# Minibinder variants against Pathogenicity locus

The target is Pathogenicity locus.

Target sequence: MGKYMSELRKIPGVGVETEKDLISLGYTTISSLKGADPEEIYLRDCERQGVDIDRCQLYVYRCAVYYANGGEDRENKKWWDFKDK

Starting binder sequence: MLEERLEFSIERFDRLRSRARREGGSPEARAAAAELLDIIIAAEDGENMAERLEEFERRADEYEQ

All structures and outcomes described here are computed predictions, not experimental measurements.

## Trial 1: Arg17→Glu/Arg22→Glu

Both mutations reverse a charge on binder helix 1. Arg17 forms a salt bridge with target Asp54, hydrogen-bonds to Gln57 and touches Cys56, while binder Arg22 rests against target Glu17.

The pair sharply lowers predicted affinity relative to the starting design. The variant cannot be placed reliably on the target. Repulsion from this acidic surface is a likely cause, though the two mutations cannot be judged separately.

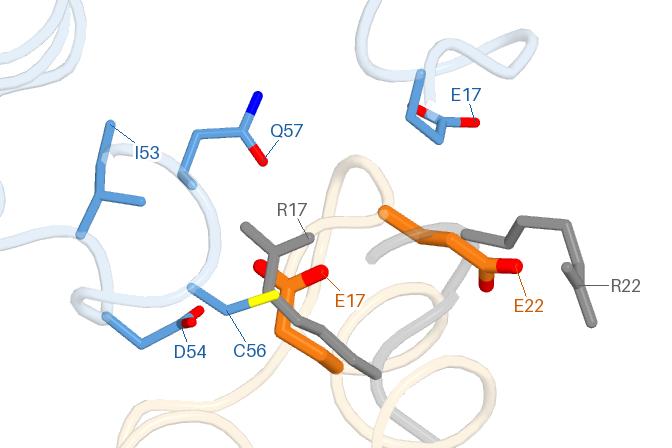
Arg17→Glu/Arg22→Glu laid onto the earlier pose near target Glu17, Asp54 and Gln57, with old side chains gray, new ones orange and target residues blue. Each close-up shows one of several predicted models, with close polar atoms joined by dashes; the text follows the consensus of the predictions, so the two can differ.

## Trial 2: Phe13→Lys

Phe13, on binder helix 1, lays its ring against target Cys56 and Trp79.

Swap in lysine and the design ends up a much weaker binder in the prediction. No dependable binding arrangement emerges. A flexible, charged chain probably cannot replace the ring on this nonpolar patch, where burying a charge would be costly.

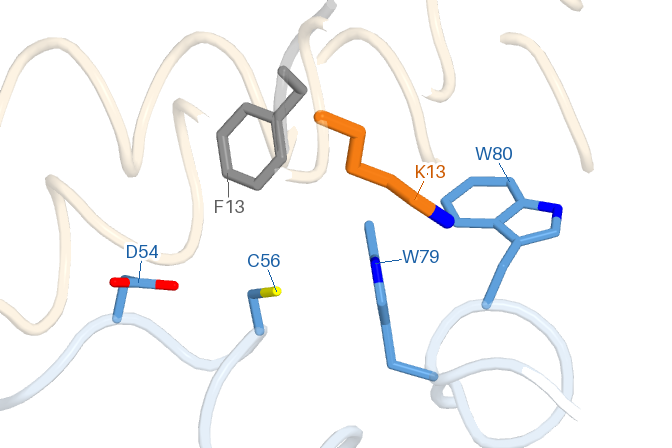
Phe13→Lys laid onto the earlier pose, with target Cys56, Trp79 and Trp80.

## Trial 3: Ala33→Ile

Ala33 sits on binder helix 2 and makes no consistent contact with the target.

Our model estimates that isoleucine here greatly boosts binding, and the variant becomes the best design so far. Ile33 reaches target Asp54 and the binder shifts. Binder Arg21 gains target Ile53, and binder Arg30 gains target Asp52 and Asp54, while some packing against target Glu17 and Gln57 is lost. The larger, branched side chain probably fills space that alanine leaves empty.

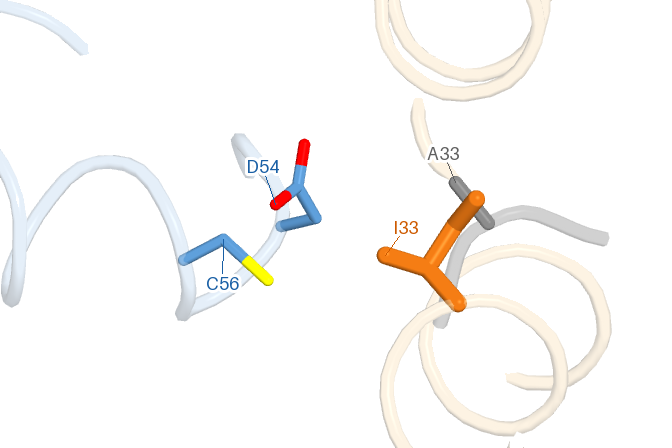
Ala33→Ile beside target Asp54 and Cys56.

## Trial 4: Arg17→His

In the design carrying Ile33, binder Arg17 still pairs with target Asp54, touches Cys56 and hydrogen-bonds to Gln57.

Under Arg17→His, predicted binding is far worse than for the best design so far. The placement of the binder becomes uncertain. Histidine is shorter and mostly neutral, so it probably supplies neither the reach nor the charge for the salt bridge.

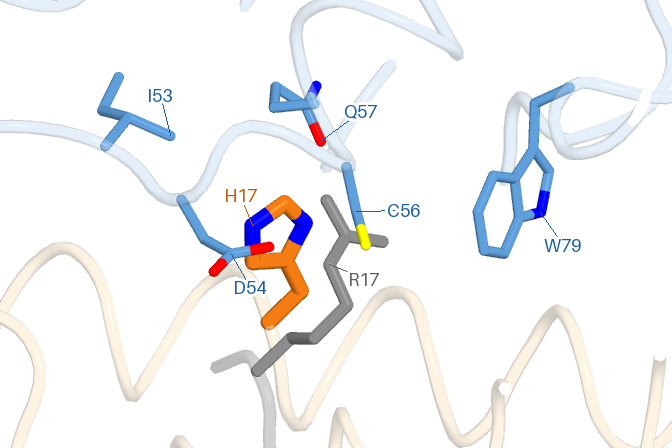
Arg17→His with target Asp54, Cys56 and Gln57.

## Trial 5: Gly25→Ile

Gly25 lies in the loop between the binder's helices and only grazes target Asp52.

What Gly25→Ile produces is much weaker predicted binding. There is no trustworthy structure from which to read new contacts. Glycine allows backbone angles that a β-branched residue disfavors, so isoleucine may distort the turn, or it may crowd the nearby target loop.

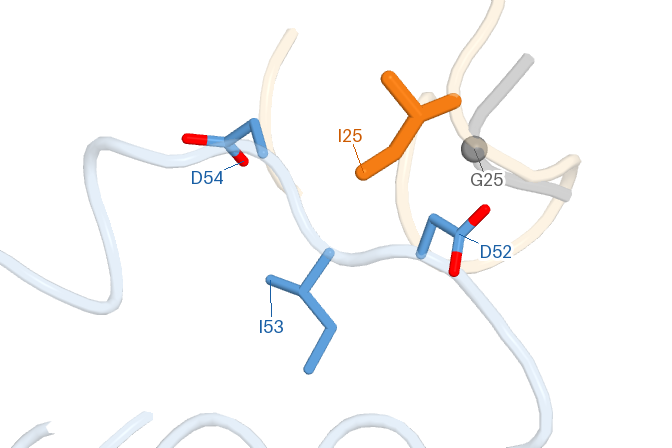
Gly25→Ile laid onto the earlier pose beside target Asp52, Ile53 and Asp54.

## Trial 6: Phe13→Tyr/Leu37→Met

Binder Phe13 touches target Cys56 and Trp79. Leu37, on binder helix 2, meets the same two residues as well as target Tyr59 and Lys83.

In the modelled complex, this variant binds far less favorably than the best design so far, and its position is poorly defined. A buried hydroxyl on tyrosine or the flexibility of methionine could spoil a close fit, but neither mutation is tested alone.

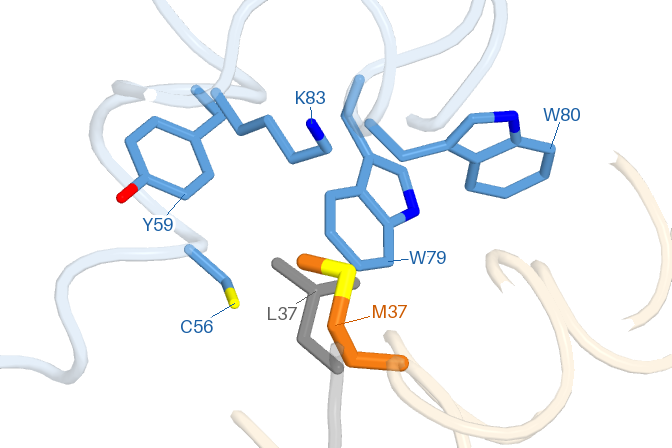
Leu37→Met among target Cys56, Tyr59, Trp79 and Lys83.

## Trial 7: Arg17→Tyr

This mutation puts an aromatic ring in place of binder Arg17, the partner of target Asp54, Cys56 and Gln57.

Tyrosine lowers predicted affinity by a wide margin and leaves the binding geometry unresolved. It can hydrogen-bond but carries no positive charge. Together with glutamate and histidine, it suggests that this position needs a long, cationic side chain.

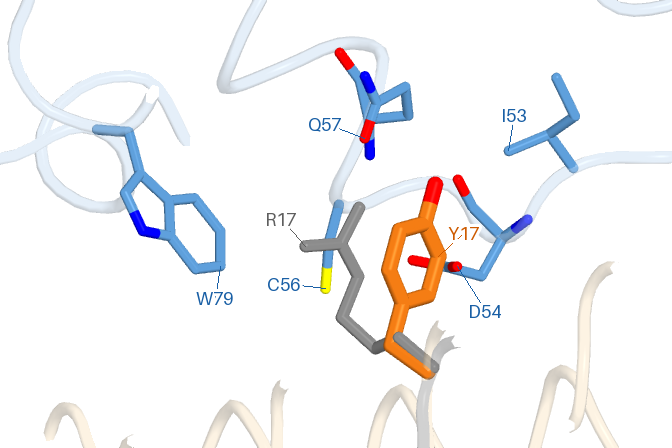
Arg17→Tyr laid onto the earlier pose near target Asp54, Cys56 and Gln57.

## Trial 8: Asp38→Glu

Asp38, on binder helix 2, forms a salt bridge with target Lys83.

Swap in glutamate and the binder is expected to end up much weaker. Glu38 finds no lasting partner and the binder moves. Helix 1 picks up target Arg9, Gly13 and Gly15, but binder Arg17 loses its salt bridge to target Asp54, and binder Arg30 leaves target Asp52 and Asp54. The charge is unchanged, so the extra length may be what unsettles the fit.

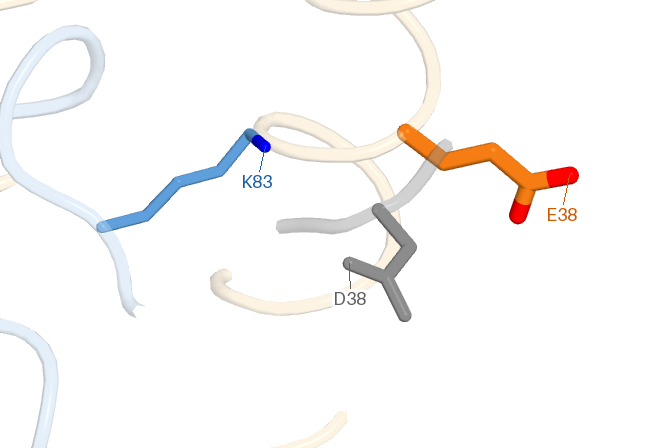
Asp38→Glu with target Lys83.

## Trial 9: Phe8→Ala/Glu44→Leu

Phe8, on binder helix 1, has no regular target contact. Glu44, on binder helix 2, forms a salt bridge with target Lys78 and both touches and hydrogen-bonds to Trp80.

Our model estimates that the pair boosts binding, so both mutations join Ile33 in the best design so far. Leu44 lies against target Trp80 and Lys83. The binder shifts, and its Asp14 gains a hydrogen bond to target Trp79. Binder Arg17 and Arg21 regain packing against target Gln57 and Glu17, respectively, while some contacts with the target's Asp52–Asp54 loop go. Leucine plausibly suits the tryptophan ring, but a contribution from Ala8 cannot be excluded.

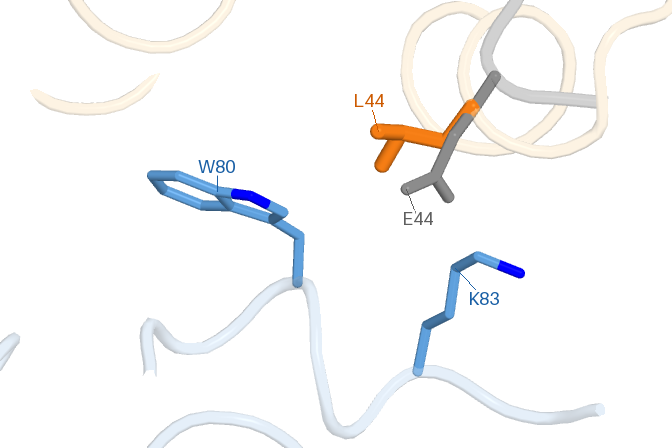
Glu44→Leu near target Trp80 and Lys83, with the old binder laid onto the new pose.

## Trial 10: Ile10→Val/Ser18→Arg

On binder helix 1, Ile10 touches target Trp80 and Ser18 hydrogen-bonds to target Glu17.

Under these mutations, computed binding is far worse. Val10 no longer holds a target contact, and Arg18 only brushes target Glu17 despite their opposite charges. Binder Arg17, Arg21 and Leu44 also lose some packing. The shorter hydrophobic side chain, the missing hydrogen bond or both could be responsible.

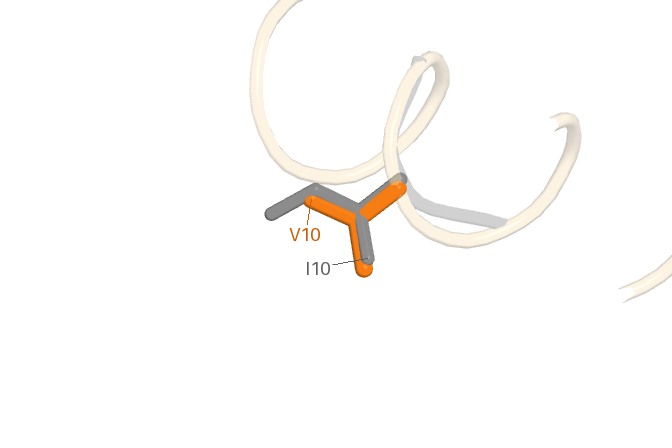
Ile10→Val, with the old binder laid onto the new pose and no target residue close enough to draw.

## Trial 11: Arg30→Lys/Asp45→Glu

Both mutations preserve charge on binder helix 2, where Arg30 leans on target Val51 and Asp45 forms a salt bridge with target Lys83.

What the pair produces is much weaker modelled binding. Lys30 has no stable contact, and Glu45 only skims target Lys83. Side-chain shape and length seem to matter beyond charge at one or both positions.

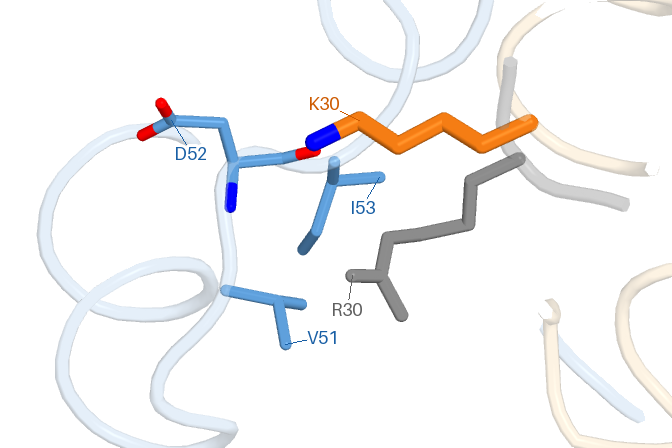
Arg30→Lys beside target Val51, Asp52 and Ile53.

## Trial 12: Ile10→Trp

Binder Ile10, which rests on target Trp80, is replaced by a much larger aromatic residue.

In the predicted complex, the variant binds far less favorably than the best design so far. Trp10 reaches target Cys56, Val60 and Trp79, and the binder shifts so that the start of helix 1 meets target Trp80. Binder Phe13 loses target Cys56 and Trp79, and binder Asp14 loses its hydrogen bond. The bulky ring appears to displace interactions worth more than those it adds.

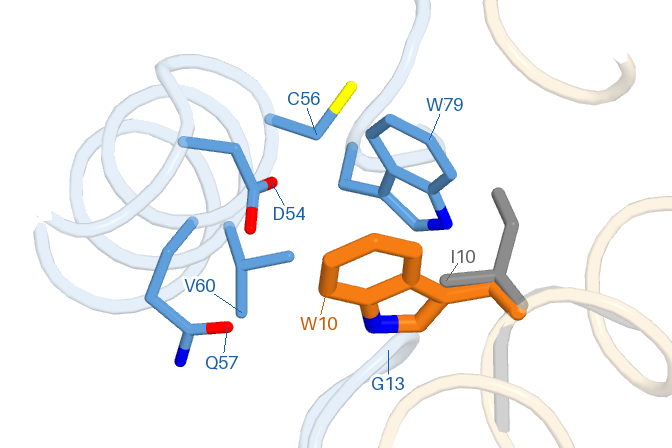
Ile10→Trp near target Cys56, Val60 and Trp79, with the old binder laid onto the new pose.

## Trial 13: Leu37→Phe

Binder Leu37 nestles among target Arg55, Cys56, Tyr59 and Trp79.

Phenylalanine here strongly lowers predicted affinity. It keeps target Arg55 and Cys56 and adds Asp54, but loses Tyr59 and Trp79. The flat, rigid ring probably cannot follow leucine into the space beside those aromatic residues, so being hydrophobic is not enough.

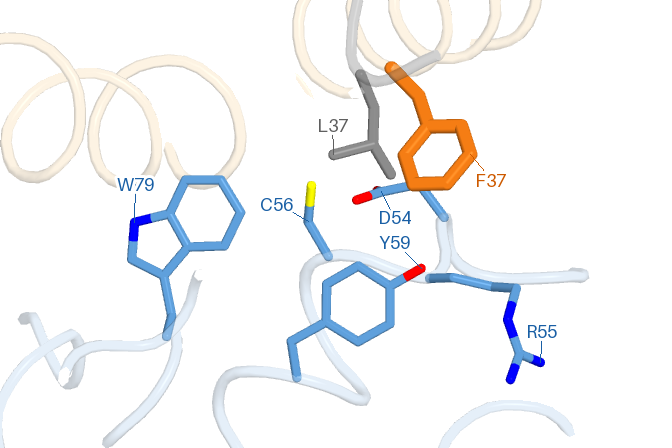
Leu37→Phe among target Asp54, Arg55, Cys56, Tyr59 and Trp79.

## Trial 14: Ile10→Leu/Leu37→Gly

Binder Ile10 contacts target Trp80, while binder Leu37 spans target Arg55, Cys56, Tyr59 and Trp79.

Swap in this pair and the binder ends up far weaker in the model. Leu10 touches both target Trp79 and Trp80, but Gly37 hardly reaches even Cys56. Glycine leaves a gap and tends to destabilize helices, which makes it the likelier cause, although the trial does not isolate it.

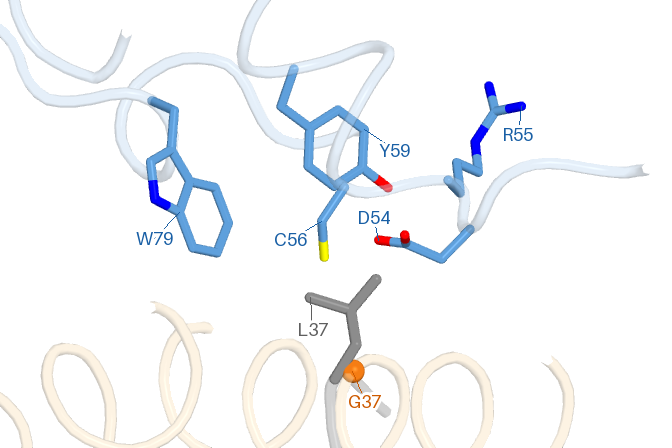
Leu37→Gly with target Arg55, Cys56, Tyr59 and Trp79.

## Trial 15: Asp14→Met

Asp14, on binder helix 1, hydrogen-bonds to target Trp79.

Our model estimates that methionine greatly diminishes binding. Met14 lies against target Trp79 without the hydrogen bond, and the binder shifts, bringing its Glu7 and Glu11 onto target Trp80. Binder Phe13 loses target Cys56 and Trp79, and binder Arg17 loses packing against target Asp54. The hydrogen bond may help hold helix 1 in register.

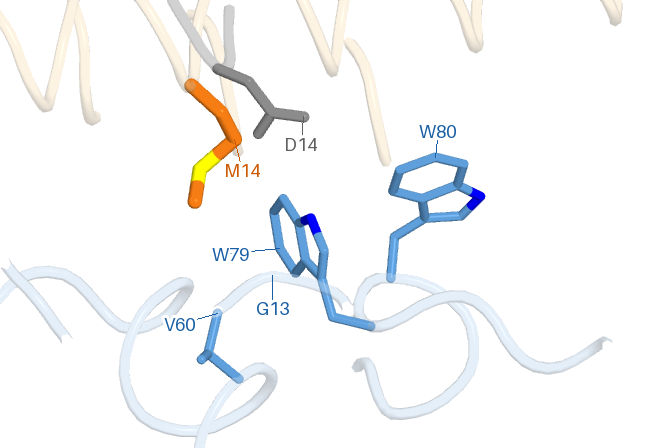
Asp14→Met near target Val60, Trp79 and Trp80.

## Trial 16: Arg30→Val

Binder Arg30, early in helix 2, touches Val51 in a target loop.

Under Arg30→Val, predicted binding is worse. Val30 contacts target Asp54 instead, and binder Arg17 loses its packing against target Gln57. Valine probably lacks the reach to meet Val51, and it also removes a positive charge near an acidic loop.

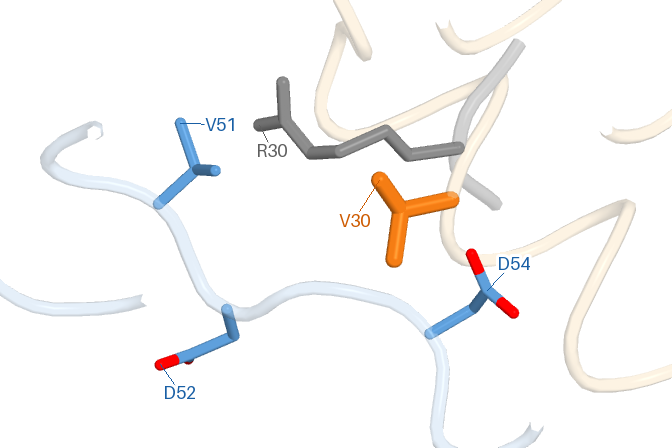
Arg30→Val beside target Val51, Asp52 and Asp54.

## Trial 17: Arg30→Asn/Asp45→Glu

These mutations replace binder Arg30, which meets target Val51, and binder Asp45, which pairs with target Lys83.

What they produce is weaker computed binding. Asn30 hydrogen-bonds to the backbone of target Asp52 and touches Asp54, but neither Glu45 nor Leu44 of the binder holds on to target Lys83. The drop is smaller than in trial 11, which shares Glu45. Asparagine thus seems better tolerated than lysine at position 30, perhaps because of the backbone hydrogen bond.

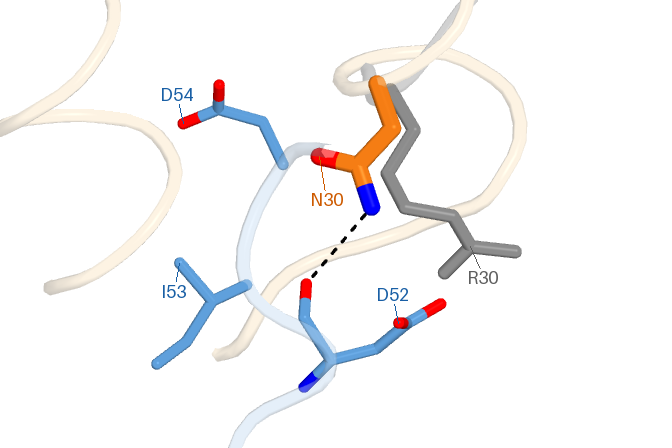
Arg30→Asn near target Asp52 and Asp54, with the old binder laid onto the new pose.

## Trial 18: Ile10→Lys/Arg21→Glu

Binder Ile10 touches target Trp80. Arg21, late in binder helix 1, forms a salt bridge with target Asp21, hydrogen-bonds to Thr18 and Gln57, and lies against Glu17.

In the modelled complex, the variant binds less favorably than the best design so far. Lys10 still meets target Trp80. Glu21 stays against target Glu17, but loses the polar network and brings a negative charge close to target Asp54. That probably accounts for the drop, though Lys10 may share in it.

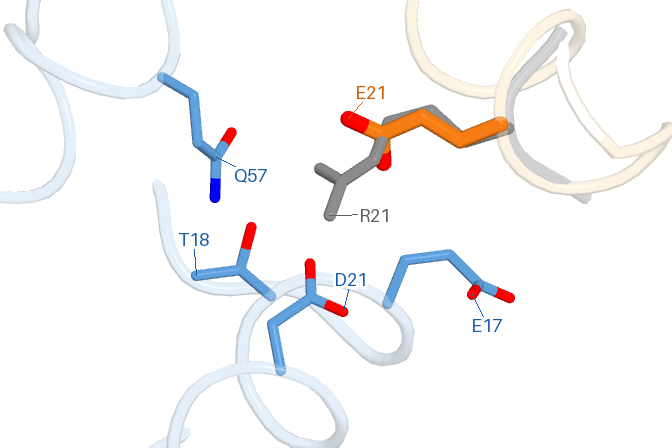
Arg21→Glu with target Glu17, Thr18, Asp21 and Gln57.

## Trial 19: Arg21→Leu/Arg30→Ala

Two binder arginines become nonpolar. Arg21 engages target Glu17, Thr18, Asp21 and Gln57, and Arg30 touches target Val51.

The pair lowers predicted affinity steeply. Leu21 keeps only the contact with target Glu17, and Ala30 makes just glancing contact with target Val51, Asp52 and Asp54. Losing the polar bonds at one position and the reach at the other may both contribute.

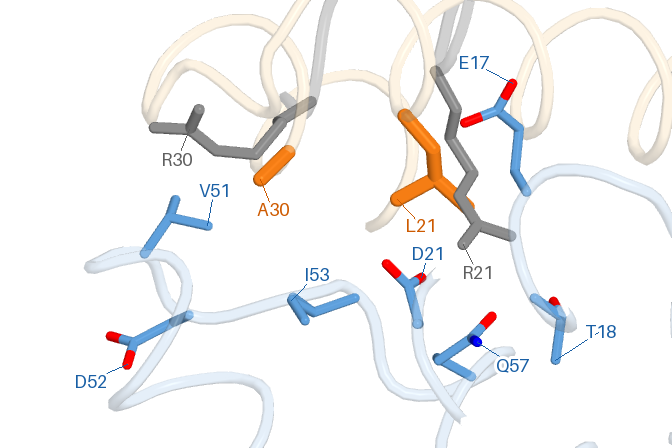
Arg21→Leu/Arg30→Ala with target Glu17, Thr18, Asp21, Val51 and Gln57.

## The best design overall

The best design carries Phe8→Ala/Ala33→Ile/Glu44→Leu, from trials 3 and 9. Its predicted binding is far better than that of the starting design, and its interface is modelled with confidence.

Final sequence: MLEERLEASIERFDRLRSRARREGGSPEARAAIAELLDIIIAALDGENMAERLEEFERRADEYEQ

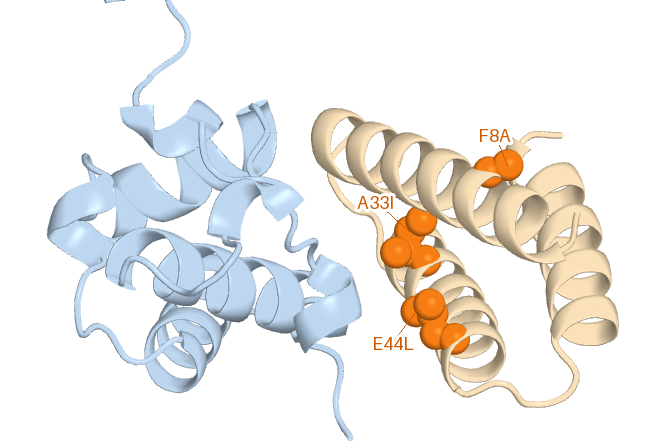
The whole final complex, with the target pale blue, the binder pale orange and side chains that differ from the start as orange spheres.

## What this target wants from a binder

The predictions favor closely fitted hydrophobic side chains over target Cys56, Tyr59, Trp79 and Trp80. Binder Phe13 and Leu37 cover the center, while Ile10 and Leu44 meet target Trp80, although the benefit of Leu44 is seen only together with Ala8. Binder Ile33, against target Asp54, gives the one large gain traceable to a single mutation.

Along the target's acidic surface, the predictions favor arginine: binder Arg17 for target Asp54 and Gln57, binder Arg21 for target Asp21, Thr18 and Gln57, and binder Arg30 beside the target's Val51 loop. They also favor a short hydrogen-bonding residue, binder Asp14, at target Trp79. Binder Ser18 and Arg22 at target Glu17, and binder Asp45 at target Lys83, complete the rim, but are varied only alongside other mutations.

The changes to avoid in the binder are replacing Arg17, putting a charge at position 13, adding aromatic bulk at 10 or 37, and placing a bulky, branched residue at Gly25 in the loop. Even a change as mild as Asp38→Glu can be costly in the predictions, and new contacts do not appear to compensate when they pull Phe13 or Arg17 from their partners on the target.